# Side-chain replacements in a minibinder against a Flavobacteriales peroxiredoxin

The target was a thioredoxin-dependent peroxiredoxin from Flavobacteriales.

Target sequence: MQKMLEKGDQIPDVAGIDQNGKEIRLEQFRGKKLVIFFYPKASTPGCTKEACNLNDYRQELERFGYQIIGVSADSVKRQKNFSDKYEFQYPLIADENKEIIQAFGVWGPKKFMGKEYEGIHRTTFLVDENGIIEEVIKNVKTKEHAQQILNQ

Starting binder: VTFTEADLAEVPEPSHPGNSGPVKIARDFLRQGIRNGVSDEERREEIEAVQKALASAEAGEPVEGVEDIDLDAEEAELMRRVLRILKSR

Co-folded model of the target and the binder:
């Protein structure tokens, strides 16, 4: 399993397709800060609360210099349905092959009933204007995630 | 404690299998019960685990003793069926 990226690491030069079929390359965000949030599955209650909270506070995050990108292993169609329902104003990358997910090291063992299964660990990376990770948030507060980010 | 093939048939695999870990694990528990039975203690532990998973999924956050679990509407319904089967013993 790839190790999760840490504070001080350079984000990888990777790209994916968003919910609208547009290529999103992480390098295009140099000069701006990023909130990159990884979520386990589109249209679930936790992921909906998290993504809606970030959307509701998008302009405030932007005033602090942040652009927002969401990433999961859902298809383009599923990301589109998710985004359209809640009118998200930021990209949701459909990382079906898990290239970005694995490059950030957020794919790994999860437990249920004493048994392991693999999945995305809900994690948010705060990235500076130079592409350097400034913070890794592992204990995401889905209902207050924008406040959690701004209180870093 | 045992289960039937009819019980397992009420809990099919989700239509989106790529991230169906909790439902698959619960189905495997039912299969074990069909094949070999499970103890009352194992059944009670499973009930508690499924209840916590459903609570975590609904809250969108971890519940004591259970990692953060995201279930879509189909998976949540399947897990509720598992819960009913387990409790009916």
């Amino acid at each position: 399993m790839q190790k999760m990226l840490e504070k001080g690491d350079q984000i990888p030069d990777v790209a994916g397709i968003d919910q609208n079929g547009k290529e999103i390359r992480l390098e295009q965000f140099r000069g701006k800060k990023l909130v990159i949030f990884f979520y386990p599955k589109a249209s679930t209650p936790g992921c909906t609360k998290e993504a809606c909270n970030l959307n509701d506070y998008r302009q405030e995050l932007e005033r602090f210099g942040y652009q927002i990108i969401g990433v999961s292993a859902d298809s383009v169609k599923r990301q589109k349905n998710f985004s359209d329902k809640y009118e998200f104003q930021y990209p949701l990358i459909a990382d079906e092959n898990k290239e970005i997910i694995q490059a950030f090291g957020v794919w790994g063992p999860k437990k249920f009933m004493g048994k392991e299964y693999e999945g995305i660990h809900r994690t948010t990376f705060l990235v500076d204007e130079n592409g350097i990770i400034e913070e890794v948030i592992k204990n995401v507060k889905t209902k207050e995630h924008a406040q959690q980010i701004l209180n870093q | 404690v045992t289960f039937t093939e009819a019980d397992l048939a009420e809990v099919p695999e989700p239509s989106h299998p790529g991230n169906s870990g909790p439902v698959k694990i619960a189905r495997d528990f039912l299969r074990q019960g069909i094949r070999n039975g499970v103890s009352d203690e194992e059944r009670r532990e499973e009930i508690e685990a499924v209840q916590k998973a459903l609570a975590s999924a609904e809250a969108g956050e971890p519940v004591e003793g259970v990692e953060d679990i995201d279930l879509d509407a189909e998976e949540a319904e399947l897990m509720r069926r598992v819960l009913r089967i387990l409790k009916s013993r």

All structures and changes in binding described here were predicted by computer, with nothing measured at the bench.

## 1. Gly21→Ser + Glu46→Tyr

In the starting binder, the first parent, Gly21 in helix 2 grazed target Tyr117, and Glu46 in helix 3 rested against target Met113. Modeling suggested that, with both replacements, the binder retained its affinity. Ser21 and Tyr46 made much the same contacts, so the aromatic ring apparently added little. The parent was kept.

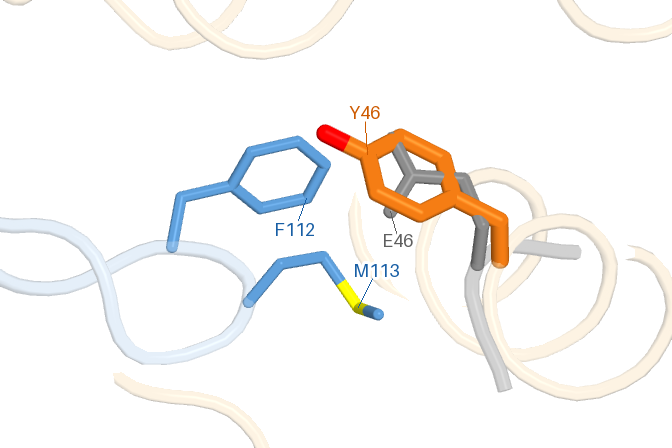
Glu46→Tyr beside target Phe112 and Met113, with the old side chain in gray, the new one in orange and target residues in blue. Dashes in these pictures mark polar contacts in a single prediction; the text counts only contacts that most of the models share.

## 2. Asn19→Glu

Binder loop residue Asn19 lay against target Lys41. In the model, glutamate appeared to leave the design no better or worse at binding. Glu19 made a backbone hydrogen bond with Lys41 and reached target Tyr117 and Gly119, but the cost of shielding its charge from water may have canceled any gain.

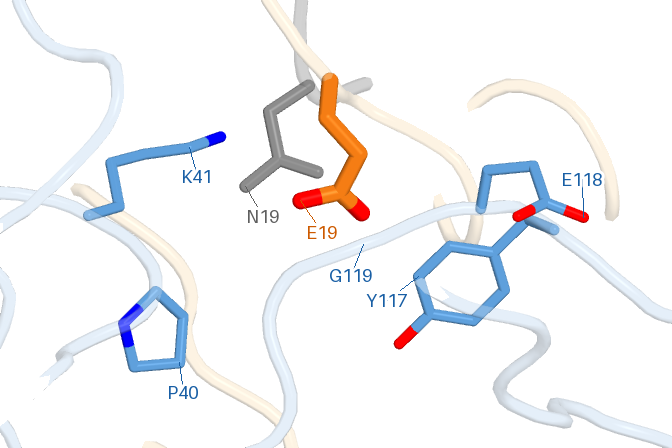
Asn19→Glu near target Lys41, Tyr117 and Gly119.

## 3. Glu67→Asp

Glu67, in a binder loop, hydrogen-bonded to the backbone of target Lys111. The aspartate design was predicted to be a hit comparable to the parent. Its shorter side chain only brushed Lys111, suggesting that the hydrogen bond was dispensable.

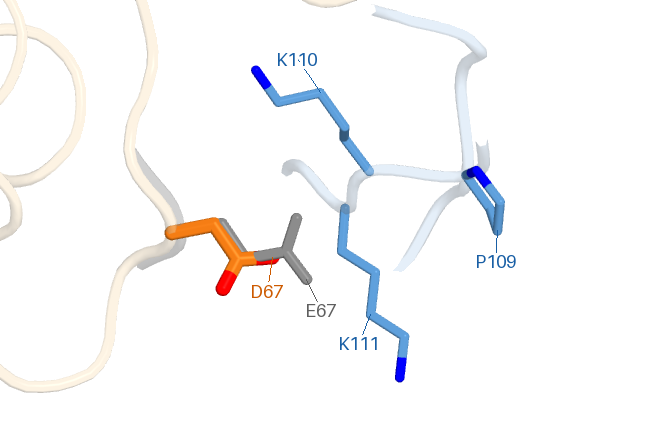
Glu67→Asp alongside target Pro109, Lys110 and Lys111.

## 4. Ile69→Glu

In the same loop, Ile69 packed against target Phe112. Carrying glutamate there, the modeled complex appeared less stable than the parent. Glu69 hydrogen-bonded to target Tyr117 instead, probably a poor return for losing nonpolar cover over an aromatic ring.

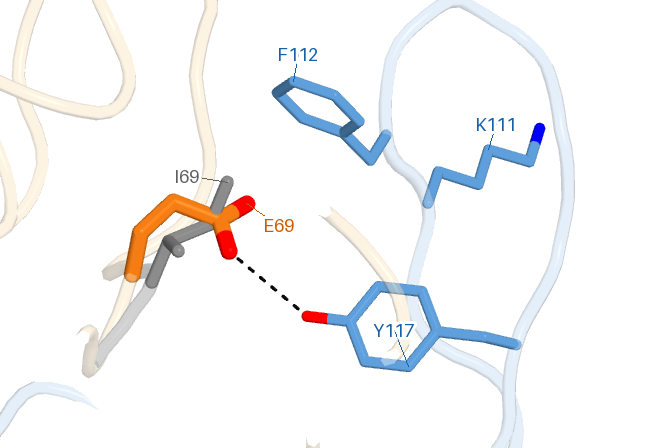
Ile69→Glu with target Lys111, Phe112 and Tyr117.

## 5. Asn19→His

This design put a ring in place of the binder's loop asparagine, which leaned on target Lys41. In the prediction, the replacement seemed inconsequential for binding. His19 hardly reached Lys41, so the original packing probably contributed little.

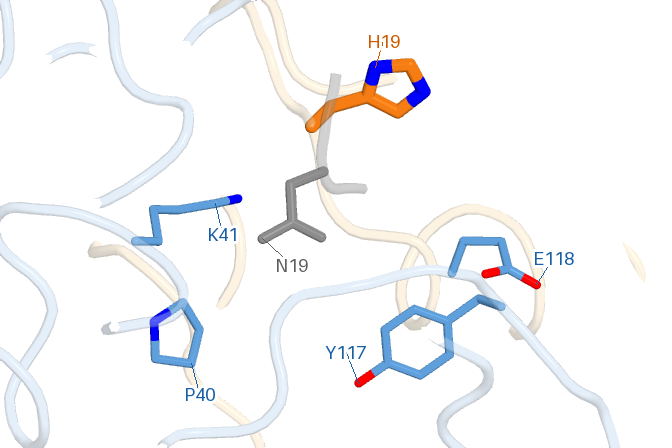
Asn19→His near target Pro40, Lys41, Tyr117 and Glu118.

## 6. Leu71→Ile

Binder loop residue Leu71 made only glancing contact with target Thr44 and Pro45. Isoleucine appeared to impair predicted binding. It touched the same residues just as lightly, but neighboring binder Asp72 stopped packing against target Lys41. Isoleucine branches closer to the backbone than leucine does, which may have disturbed the loop's shape.

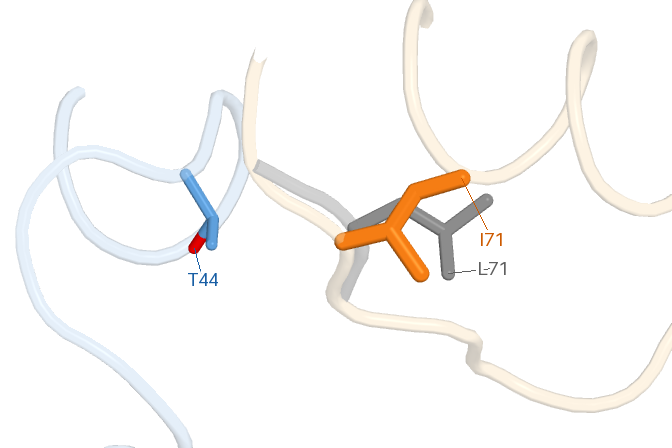
Leu71→Ile next to target Thr44.

## 7. Asp72→Arg + Glu75→Met

The binder's Asp72, in the loop, and Glu75, in helix 4, both formed salt bridges with target Lys41, and Asp72 also packed against it. Modeling suggested that, upon these replacements, the binder lost a great deal of affinity.

The design could not be placed reliably on the target, leaving its contacts unknown. Removing both acids and adding a positive charge near a lysine likely turned attraction into repulsion, although neither replacement was tested alone.

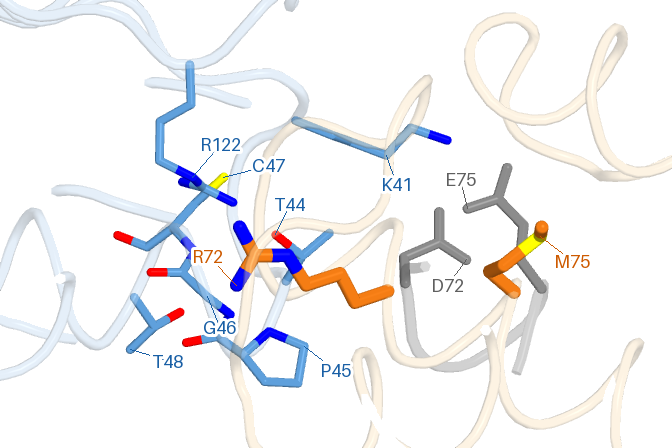
Asp72→Arg + Glu75→Met, overlaid on the parent's pose, near target Lys41, Thr44, Pro45 and Arg122.

## 8. Glu58→Gln

Glu58, in binder helix 3, made a backbone hydrogen bond with target Lys49. The glutamine design came out as a predicted hit on a par with the parent. Gln58 merely skimmed target Pro45 and Lys49, so neither the charge nor that bond seemed essential.

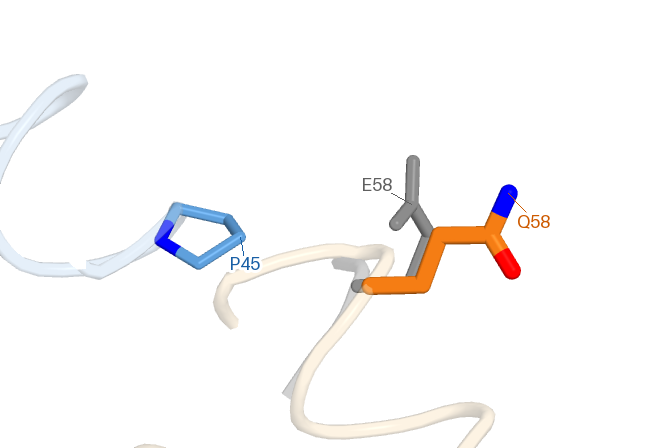
Glu58→Gln beside target Pro45.

## 9. Ile25→Met + Met79→Phe

Ile25, in binder helix 2, nestled among target Phe112, Met113, Lys115 and Tyr117, while Met79 in helix 4 met Phe112. With both replacements, the computed complex looked less stable than the parent.

Phe79 still packed against Phe112, but Met25 kept only Lys115 and Tyr117. Other contacts shifted both ways: binder Glu61, for example, gained a salt bridge with target Lys143, while binder Asp70 lost its packing against target Pro40. Poorer coverage of the hydrophobic patch from position 25 was a plausible cause, though Phe79 could have contributed.

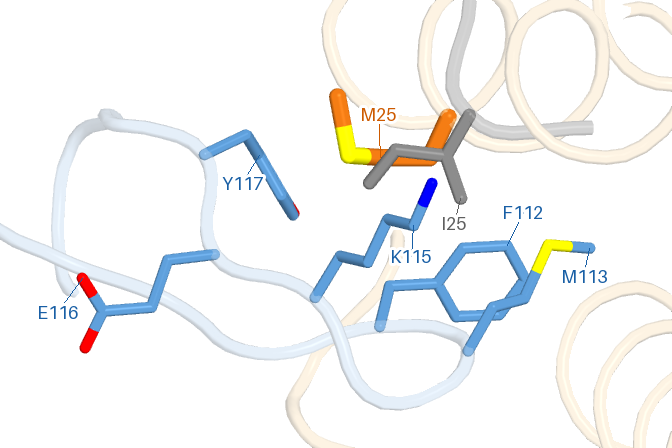
Ile25→Met among target Phe112, Met113, Lys115 and Tyr117.

## 10. Asp68→Leu + Ala76→Met

The parent was still the starting binder. Its loop residue Asp68 formed a salt bridge with target Arg122, and Ala76 in helix 4 had no lasting target contact. Placed in the parent, the pair seemed strongly favorable to predicted binding, and this design became the new parent.

Leu68 lightly touched target Gly46, Arg122 and Thr142, and Met76 packed against target Pro45. Binder Glu61 gained a salt bridge with target Lys143, while binder Glu58 lost its backbone bond to target Lys49. Added nonpolar surface may have helped, and Asp68 may have been expendable because binder Asp70 also paired with Arg122. The gain could not be assigned to either replacement alone.

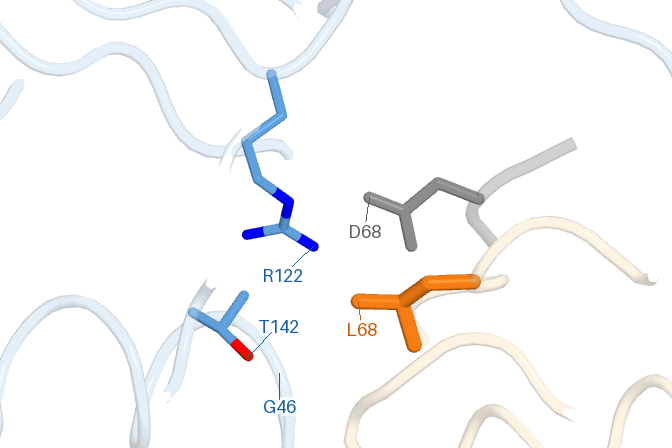
Asp68→Leu facing target Gly46, Arg122 and Thr142.

## 11. Glu46→Ala

Glu46, in binder helix 3, still lay against target Met113. Trimming it to alanine appeared to improve modeled binding, and the replacement was carried forward into the parent.

Ala46 scarcely touched Met113, and binder Ala49 no longer packed there either. However, binder Phe29 now met Met113, and binder Ile69 settled against target Phe112. A small side chain may have let these larger hydrophobic groups seat better. Charge removal alone seemed a weaker explanation, since uncharged tyrosine brought no predicted gain in design 1, albeit in a different background.

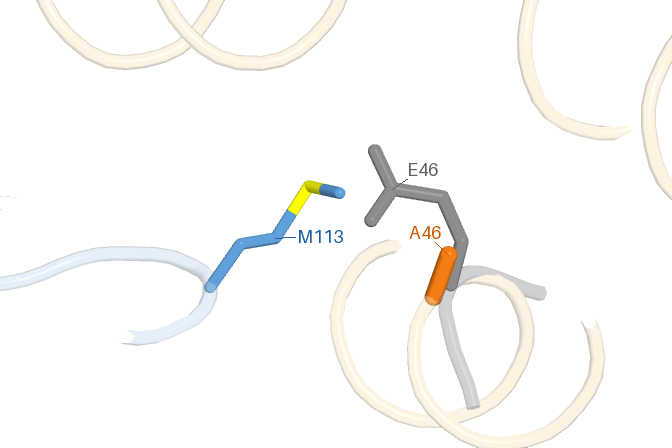
Glu46→Ala next to target Met113.

## 12. Asn19→His + Val50→Ile

In the new parent, loop residue Asn19 held target Lys41 through packing and a backbone hydrogen bond, and Val50 in helix 3 grazed target Phe112 and Met113. In the model, the replacements left the design neither better nor worse at binding.

Ile50 packed against Met113, while His19 largely let go of Lys41 and binder Asp72 lost its packing there. These effects may have offset each other, or each may simply have been small.

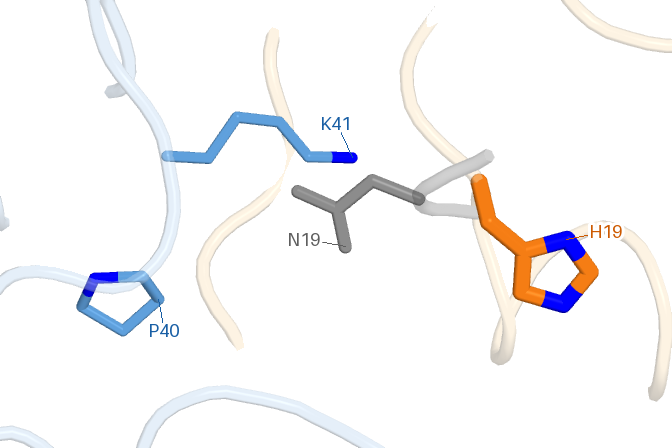
Asn19→His beside target Pro40 and Lys41.

## 13. Met76→Leu

Met76, in binder helix 4, rested on target Pro45. Modeling suggested that the binder kept its affinity with leucine instead, and the parent stayed unchanged.

Leu76 had no persistent target contact. Binder Ala49 and Asp70 picked up packing against target Met113 and Cys47, respectively, while binder His16 lost its packing against target Arg78. The Pro45 contact therefore looked dispensable, and unlikely to explain the gain in design 10 by itself.

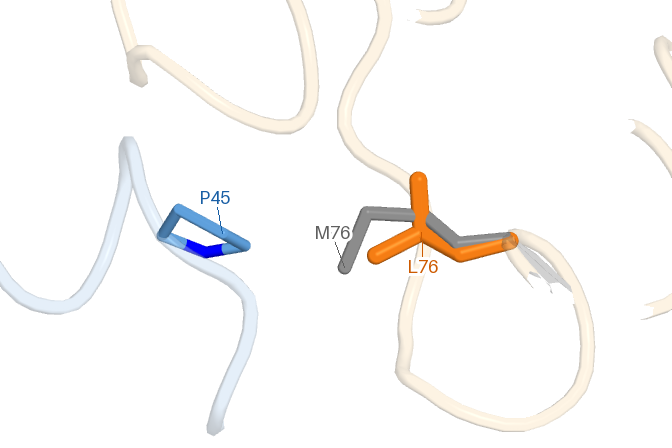
Met76→Leu near target Pro45.

## 14. Gly60→Trp

Binder loop residue Gly60 made a backbone hydrogen bond with target Thr142. The tryptophan design was predicted to be a weaker hit than the parent.

Trp60 spread over target Gly46, Lys49, Arg122 and Thr142 and hydrogen-bonded to Thr142, but binder Ala59 lost its backbone bond to Lys49. Glycine permits close approaches and backbone angles that bulky residues resist, so strain in the loop may have outweighed the added contact.

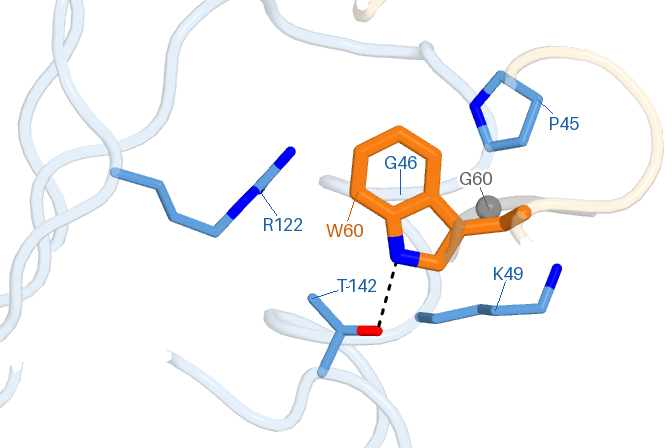
Gly60→Trp among target Gly46, Lys49, Arg122 and Thr142.

## 15. Ala49→Asp

Ala49, in binder helix 3, just brushed target Phe112 and Met113. Carrying aspartate, the modeled complex appeared as stable as the parent. Asp49 packed against Met113, perhaps near enough to the patch's edge to keep its charge in water. The replacement was not kept.

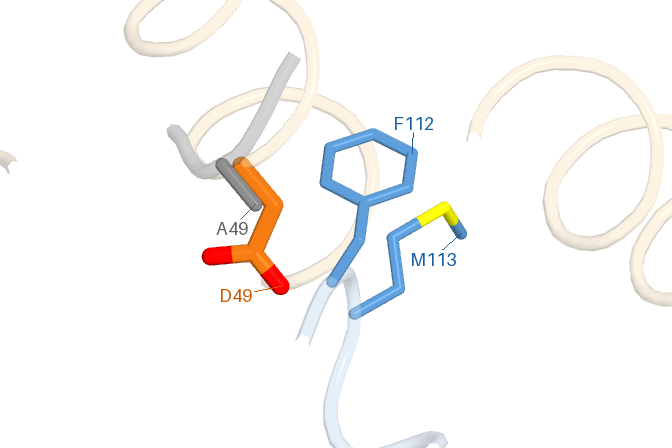
Ala49→Asp beside target Phe112 and Met113.

## The resulting binder and what the predictions favor

The best design overall was design 11, carrying Glu46→Ala + Asp68→Leu + Ala76→Met. It was predicted to bind far better than the starting binder, with a confidently modeled interface.

Final binder: VTFTEADLAEVPEPSHPGNSGPVKIARDFLRQGIRNGVSDEERREAIEAVQKALASAEAGEPVEGVELIDLDAEEMELMRRVLRILKSR

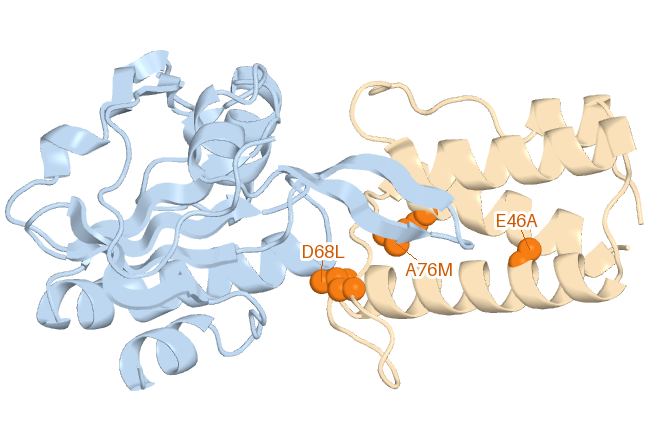
The whole final complex, with the target in pale blue, the binder in pale orange and the replaced side chains Ala46, Leu68 and Met76 as orange spheres.

The predictions favor hydrophobic cover over target Phe112, Met113 and Tyr117, supplied here by binder Pro22, Ile25, Phe29, Ala53, Ile69 and Met79, with a small residue at position 46. They also favor leucine at binder position 68 together with methionine or leucine at 76.

Around that patch, the favored design met the target's basic residues with acids: binder Asp70 paired with Arg122, Glu75 with Lys41, Asp72 with Arg78 and Glu61 with Lys143. Binder Ala59 and Gly60 added backbone hydrogen bonds to target Lys49 and Thr142. Binder positions 19, 21, 49, 50, 58 and 67 tolerated the replacements tried, without evident benefit.

On the binder, the predictions argue against an acid at 69, isoleucine at 71, a bulky residue at 60, the combination Ile25→Met + Met79→Phe and, above all, trading the acids at 72 and 75 for a basic and a nonpolar side chain.